# Fitting a nanobody to an FeS cluster biogenesis protein

A phenylalanine on one of the target's strands stands out at this binding site, offering its ring to hydrophobic side chains and its backbone to a hydrogen bond. The target is an FeS cluster biogenesis domain-containing protein from Cytophagia, and the binder is a 125-residue nanobody.

Target sequence: MSNTGAPVRFTESAKANLLPLVHDGKMPEPFIRVGMKGGTCGGTYVLGFDSKTEFDEEYLIDEIPLLIDRRQLLFVLGTEIDFEARANGFYLHKPSTL

Starting nanobody: QVQLQESGGGLVQPGGSLRLSCAASGLISRINAMGWFRQAPGKEREFVAMISSIFGRIDYADSVKGRFTISRDNGKNTVYLQMDSLKPEDTAVYYCAATTNFLLGSDEEEDYDSWGQGTQVTVSS

The two are predicted to dock like this:
Amino acid sequence: MSNTGAPVRFTESAKANLLPLVHDGKMPEPFIRVGMKGGTCGGTYVLGFDSKTEFDEEYLIDEIPLLIDRRQLLFVLGTEIDFEARANGFYLHKPSTL
Amino acid sequence: QVQLQESGGGLVQPGGSLRLSCAASGLISRINAMGWFRQAPGKEREFVAMISSIFGRIDYADSVKGRFTISRDNGKNTVYLQMDSLKPEDTAVYYCAATTNFLLGSDEEEDYDSWGQGTQVTVSS
Repeated sequence: MSNTGAPVRFTESAKANLLPLVHDGKMPEPFIRVGMKGGTCGGTYVLGFDSKTEFDEEYLIDEIPLLIDRRQLLFVLGTEIDFEARANGFYLHKPSTL
Repeated sequence: QVQLQESGGGLVQPGGSLRLSCAASGLISRINAMGWFRQAPGKEREFVAMISSIFGRIDYADSVKGRFTISRDNGKNTVYLQMDSLKPEDTAVYYCAATTNFLLGSDEEEDYDSWGQGTQVTVSS
């Protein structure tokens, strides 16, 4: 909702689990990367700590510093980053069309 | 850019114990989780256990729950697998693995970016 125009969005639960790392200076790398591995059509999503490269676009979304490789942007555009407390881990979902 | 070195494998009788170690070096600041996989002769590599220190997650394959314990050494980037009540079915090459990815699915080998060379565990009388 507050992220209109942003390439990805965070749920409230994802923010609750990421913002403490950001605010306390506890991120092991300066950014969180959203991307893909294993090819553009058959790849899997990745979410991890990383540093900026020449191909990356920087974003600041809900105070979270984020990187997306420009070459992968269309494949991650519109995804939602969520946290599942039962599994104590993150998911990345494509939003529903309608 | 992450190097992993396993140690602690060997020959042990059924019911015995072994402790595997995996030391990580290189660009270790990016590691979210470390874990263990194993491969028996003629079988596919299978998940054994994982630990994520940043998000506090530990998971085990059903076949080893209650017998194996994964842990890590604070500040040394070393992960241990304590293997108790060993069975002949546990005979395999055990691989350490690490991932920078913190999405769910850590029991899938495709999510792991770095791999050790393996250490043999043999459970035989």

That phenylalanine is F90, with each chain numbered sequentially rather than by an antibody scheme. The nanobody's CDR3 loop lies against the target's Y45–F49 and G89–L92 stretches, CDR2 reaches L21, F49, N88 and F90, and CDR1 meets P28 and the acidic E29 and D50.

All structures and binding changes here are computed predictions, not measurements. Each variant is built on the best design so far, called the parent, and its substitutions are kept only if it improves on that parent.

Variant 1. R30K changes a CDR1 arginine that forms salt bridges with the target's E29 and D50. The substitution renders the binder neither more nor less potent in the prediction. Lysine touches both acids and keeps the bridge to D50, so either positive side chain seems adequate in this setting. R30 stays.

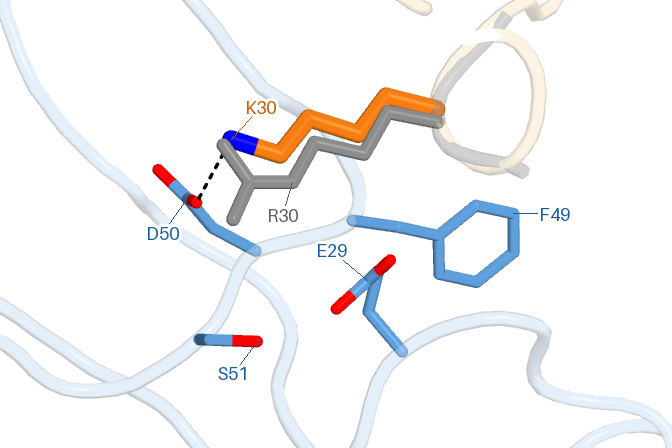
R30K beside target E29, D50 and S51, with the old side chain in gray, the new one in orange and target residues in blue. Here and below, any dashes link polar atoms that lie close in one sampled model; only those that persist from model to model count as bonds in the text.

Variant 2. F102H alters a CDR3 residue that rests against target L47, G48, F49 and F90 and pairs its backbone with L47. Following this substitution, the binder is expected to bind less tightly. No reliable pose emerges, but histidine is smaller and more polar, and probably suits this greasy patch less well.

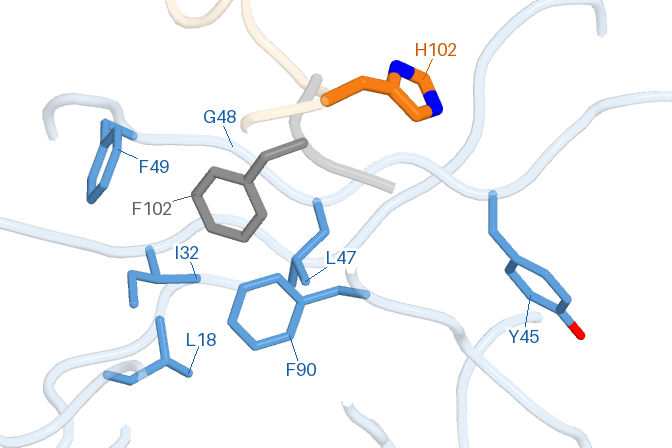
F102H laid onto the parent's pose, among target L18, L47, F49 and F90.

Variant 3. A33I+S52E+N101R changes two residues without steady target contacts, along with N101, which touches target V46 and hydrogen-bonds to the backbone of L47. When these enter the parent, predicted binding is weakened. The binder's placement is uncertain. Arginine may be too long to reproduce asparagine's bond, though any of the three could be responsible.

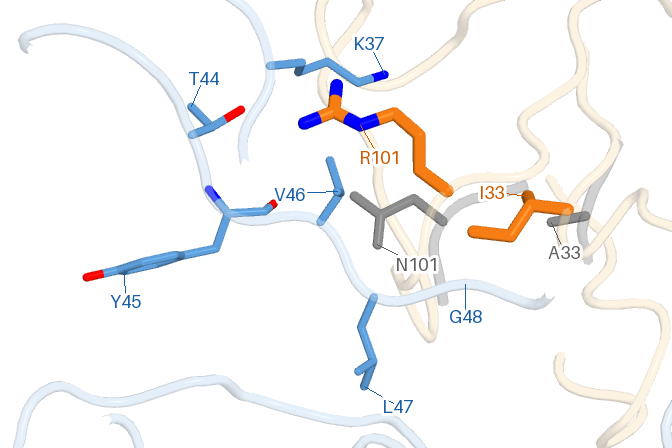
N101R and A33I laid onto the parent's pose, near target K37, Y45, V46 and L47.

Variant 4. T100M replaces a CDR3 threonine that only grazes target L47, G48 and F49. Modelled target engagement improves relative to the parent. Methionine settles against V46, G48 and D50, suggesting that its long, flexible side chain covers surface that threonine cannot reach. The backbone of binder D111 also gains a hydrogen bond to target K37. T100M is carried forward.

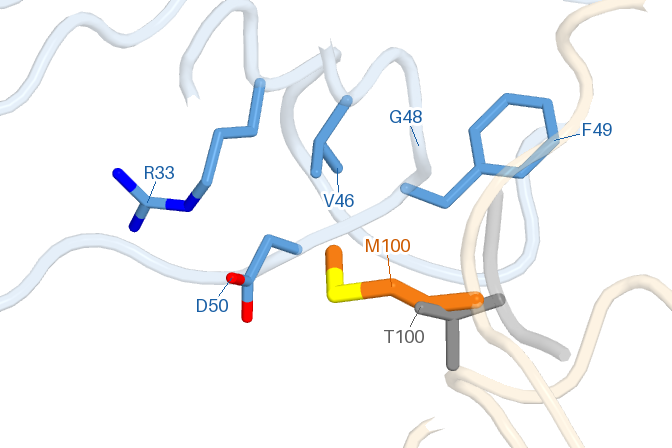
T100M with target R33, V46, G48, F49 and D50.

Variant 5. R30K+F55T+I58T changes the arginine paired with target D50, a CDR2 phenylalanine that leans on target L21 and F90, and an isoleucine with no lasting contact. Together they render the binder far less potent in the prediction. With no dependable pose, the contacts cannot say which substitution is responsible.

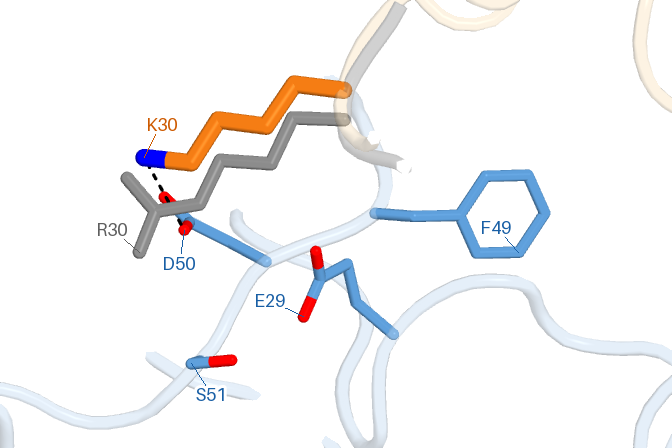
R30K with target E29, F49, D50 and S51.

Variant 6. R30K+S53F+F55T makes the same changes at R30 and F55, this time alongside S53, which has no steady hold on the target. Following these substitutions, the binder is expected to bind far more tightly, and all three pass into the parent. K30 keeps the salt bridge to target D50 and adds a hydrogen bond to S51. T55 gives up target L21 but still touches F90 and gains a hydrogen bond to the backbone of N88, while binder R57 now bonds to the backbone of target A87. F53 makes no steady contact. The contrast with variant 5 suggests that F53 helps shape CDR2, that I58T disturbs it, or both.

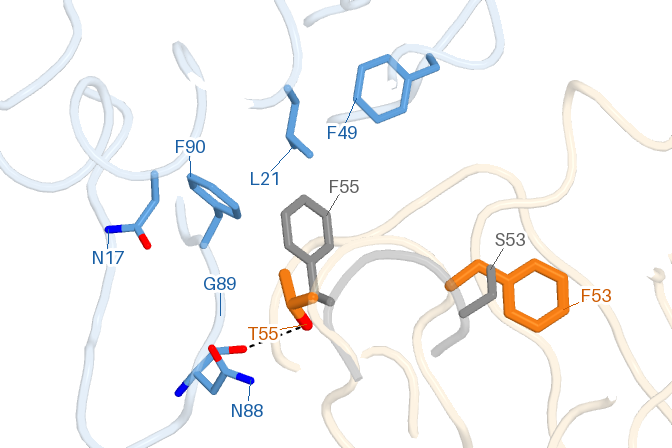
F55T and S53F near target L21, F49, N88 and F90.

Variant 7. T55I+L103K+D111N changes the threonine bonded to target N88, a leucine nestled among target Y45–L47 and F90–L92, and the aspartate whose backbone meets target K37. When they are introduced, predicted binding is greatly weakened, and the complex has no trustworthy arrangement. Placing a charge in the leucine's hydrophobic surroundings and losing the threonine hydroxyl are both plausible causes.

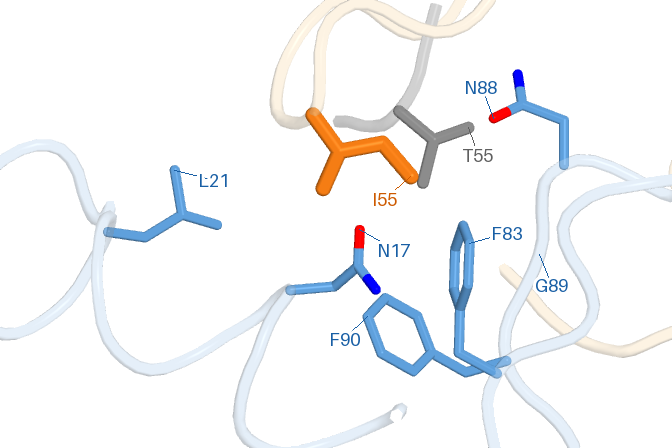
T55I near target N17, L21, N88 and F90.

Variant 8. K30R restores arginine where lysine contacts target E29, D50 and S51. Computed engagement falls far below the parent's. Arginine keeps the E29 contact and the D50 salt bridge but lacks the hydrogen bond to S51. The two residues are interchangeable in variant 1, where neither makes that bond, so lysine's advantage appears to depend on the substitutions made since.

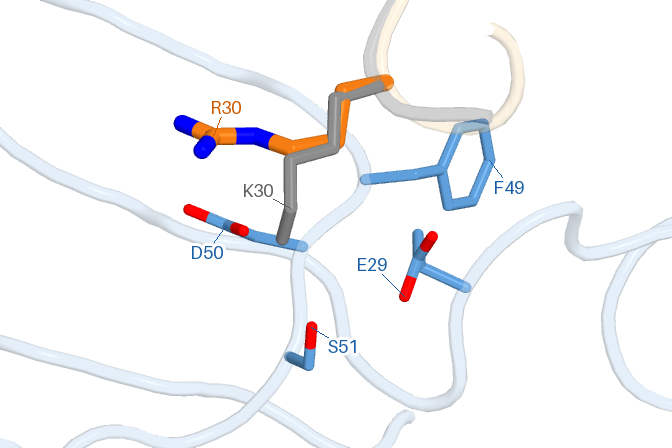
K30R beside target E29, D50 and S51.

Variant 9. R57N shortens the CDR2 arginine that lies against target A87 and hydrogen-bonds to its backbone. This is predicted to render the binder much less potent. Asparagine makes no persistent contact, probably because it cannot span the gap, and binder T55 also loses its packing against target N88.

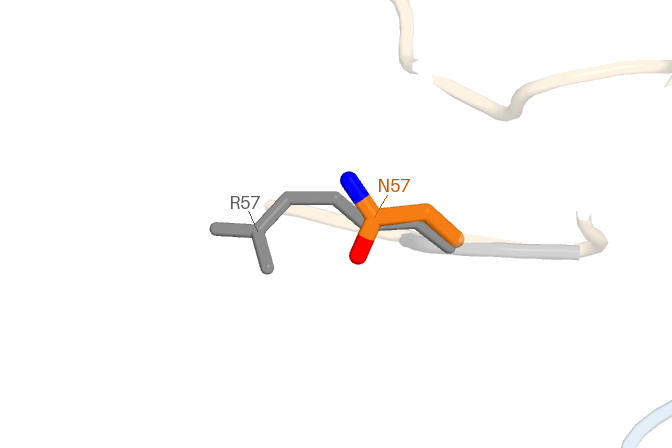
R57N, with the parent laid onto the variant's pose and no target residue close enough to draw.

Variant 10. K30D reverses the charge of the lysine that meets target E29, D50 and S51. Following this substitution, the binder is expected to bind far less tightly. There is no reliable structure to inspect, but repulsion between aspartate and the target's acids is a likely reason.

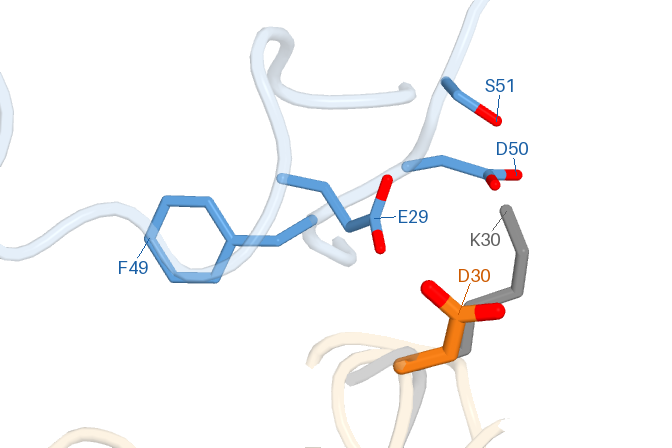
K30D laid onto the parent's pose, beside target E29, D50 and S51.

Variant 11. K30R+M100K+F102P changes that same lysine, the methionine now lying across target R33, V46, G48 and D50, and the phenylalanine paired with target L47. When these enter the parent, modelled binding is sharply weakened and the pose becomes uncertain. Proline has neither an aromatic ring nor a backbone NH, which could disrupt the pairing, but K30R alone already carries a large penalty.

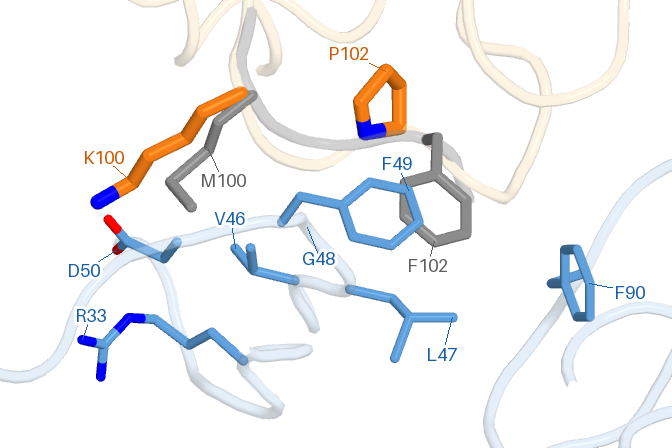
M100K and F102P laid onto the parent's pose, near target R33, L47, D50 and F90.

Variant 12. F102L puts an aliphatic side chain in place of the ring that contacts target L47, G48, F49 and F90. Predicted engagement is greatly reduced. Leucine keeps the backbone bond and most of the packing but misses F90, while binder K30 loses target S51 and binder R57 loses target A87. Hydrophobicity alone seems insufficient without phenylalanine's reach and shape.

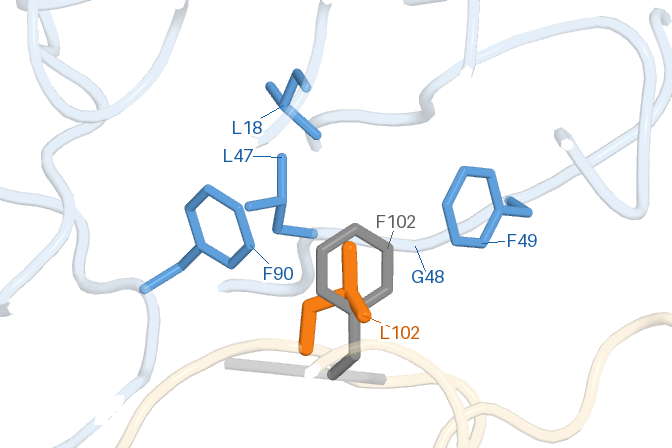
F102L among target L18, L47, F49 and F90.

Variant 13. N101M+F102E+D111Y replaces the asparagine bonded to the backbones of target Y45 and L47, the ring against target F90, and the aspartate beside target K37. The set renders the binder far less potent in the prediction, with no well-defined pose. Lost hydrogen bonds and a charge on a hydrophobic patch could both contribute, though neither effect is isolated.

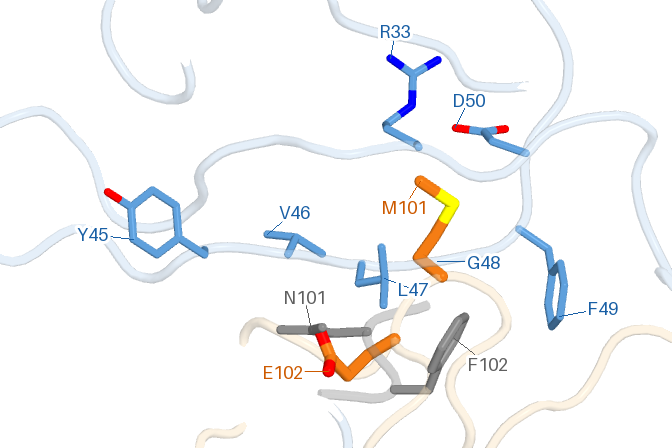
F102E and N101M along target Y45, V46, L47 and F49.

Variant 14. I54A+L103D+D113L changes an isoleucine touching target F49, the leucine between target Y45–L47 and F90–L92, and an aspartate that forms a salt bridge with target K37. Following these substitutions, much looser binding is expected. The binder cannot be placed with confidence. Each change could remove a useful interaction, so the loss cannot be assigned to one.

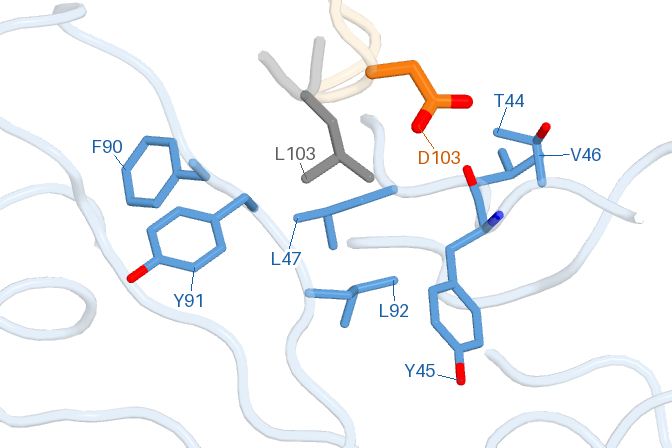
L103D among target Y45, L47, F90 and L92.

Variant 15. T55V swaps a hydroxyl for a methyl group in the residue that hydrogen-bonds to target N88 and touches F90. When it is introduced, predicted binding is greatly weakened. No dependable pose is available, but valine is so close to threonine in shape that the hydroxyl's bond to the N88 backbone is probably what matters.

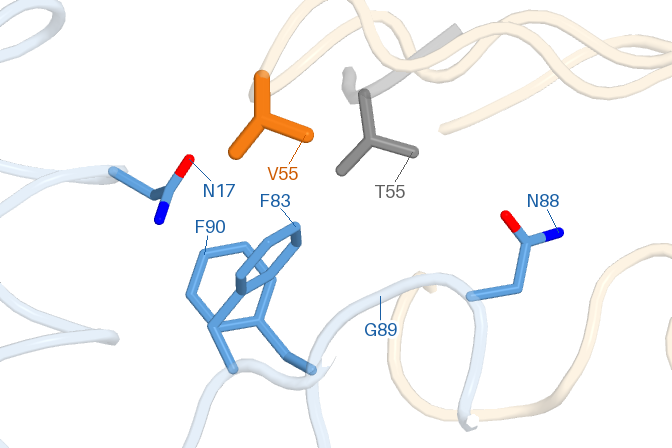
T55V near target N17, F83, N88 and F90.

Variant 16. T55F returns the starting phenylalanine to that same position beside target N88 and F90. Modelled engagement drops far below the parent's. The ring contacts target L21, F49 and F90, and its backbone still bonds to N88, but the side-chain hydrogen bond is gone. In this parent, extra hydrophobic contact apparently cannot make up for it.

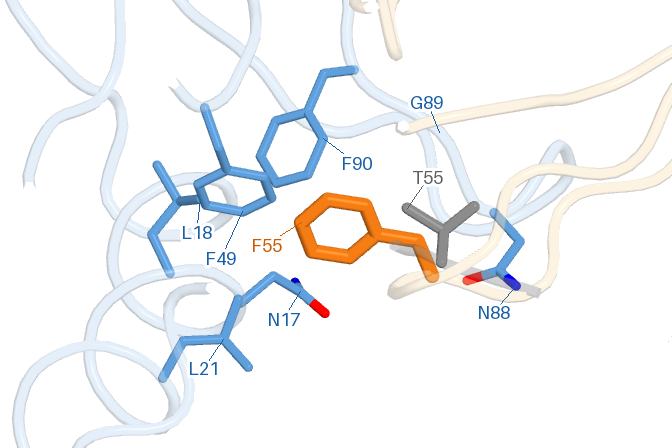
T55F with target L21, F49, N88 and F90.

Variant 17. S106Q lengthens a CDR3 serine that has no consistent contact with the target. The substitution is predicted to render the binder more potent, and it joins the parent. Glutamine makes no steady contact either, so the contacts do not explain the gain.

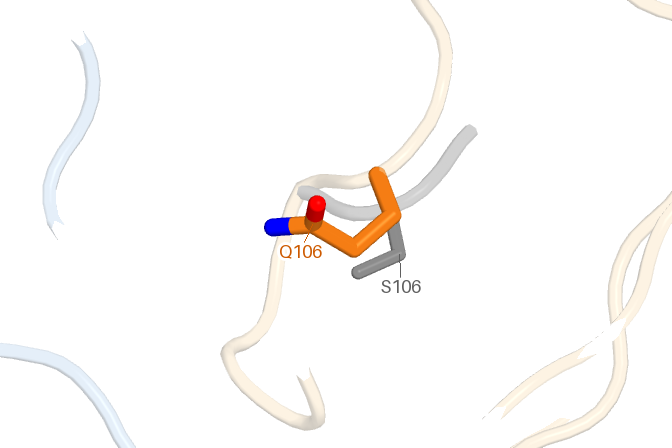
S106Q, with no target residue close enough to draw.

Variant 18. S29N changes a CDR1 serine that touches and hydrogen-bonds to target E29. Following this substitution, the binder is expected to bind about as tightly as the parent. Asparagine loses the hydrogen bond but touches target P28 as well as E29, perhaps an even trade. S29 stays.

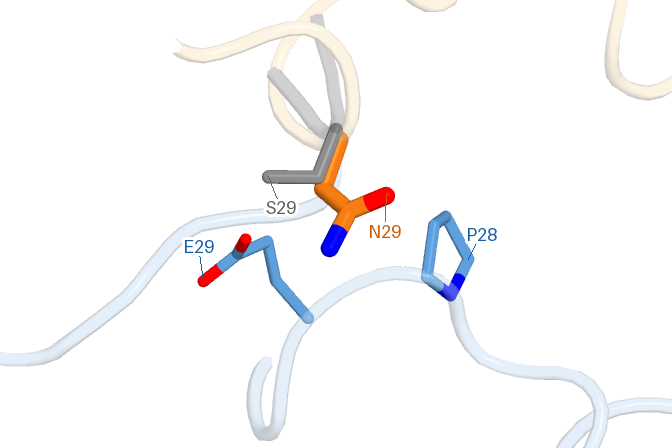
S29N beside target P28 and E29.

The best design overall is variant 17, which carries R30K+S53F+F55T+T100M+S106Q. It is predicted to bind far better than the starting nanobody, and its interface is modelled with confidence.

Final sequence: QVQLQESGGGLVQPGGSLRLSCAASGLISKINAMGWFRQAPGKEREFVAMISFITGRIDYADSVKGRFTISRDNGKNTVYLQMDSLKPEDTAVYYCAATMNFLLGQDEEEDYDSWGQGTQVTVSS

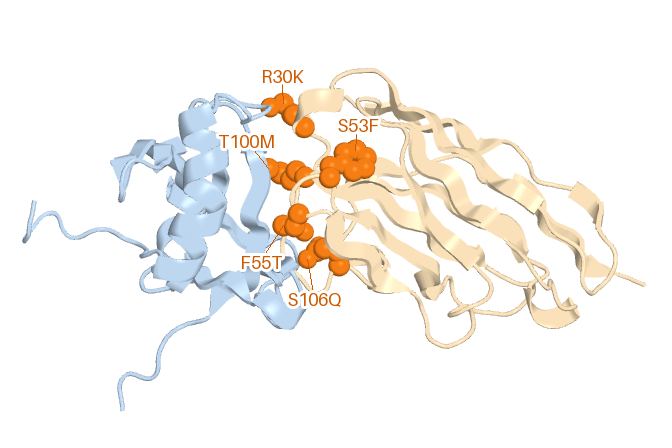
The whole final complex, with the target in pale blue, the binder in pale orange and side chains that differ from the start as orange spheres.

What does this target want from a binder? The predictions favor a hydrophobic CDR3 segment that also pairs with the target's backbone, through binder F102 at target L47 and binder L104 at target F90. Position 102 does better with phenylalanine than with histidine or leucine, and position 100 does better with methionine than with threonine. Binder N101 supplies hydrogen bonds, I54 and L103 add hydrophobic packing, and D113 pairs with target K37, although none of these is tested alone.

Around that core, the predictions favor precisely placed polar groups: lysine at 30 for target E29, D50 and S51, threonine at 55 for the N88 backbone, and arginine at 57 to reach A87. The preferences at 30 and 55 emerge in a binder that also carries F53 and M100, so they may not transfer on their own. The changes to avoid are an acid facing the target's acidic patch, a side chain without the hydroxyl at 55, a shorter one at 57 or 102 and, on the weaker evidence of combined substitutions, charges within the hydrophobic core.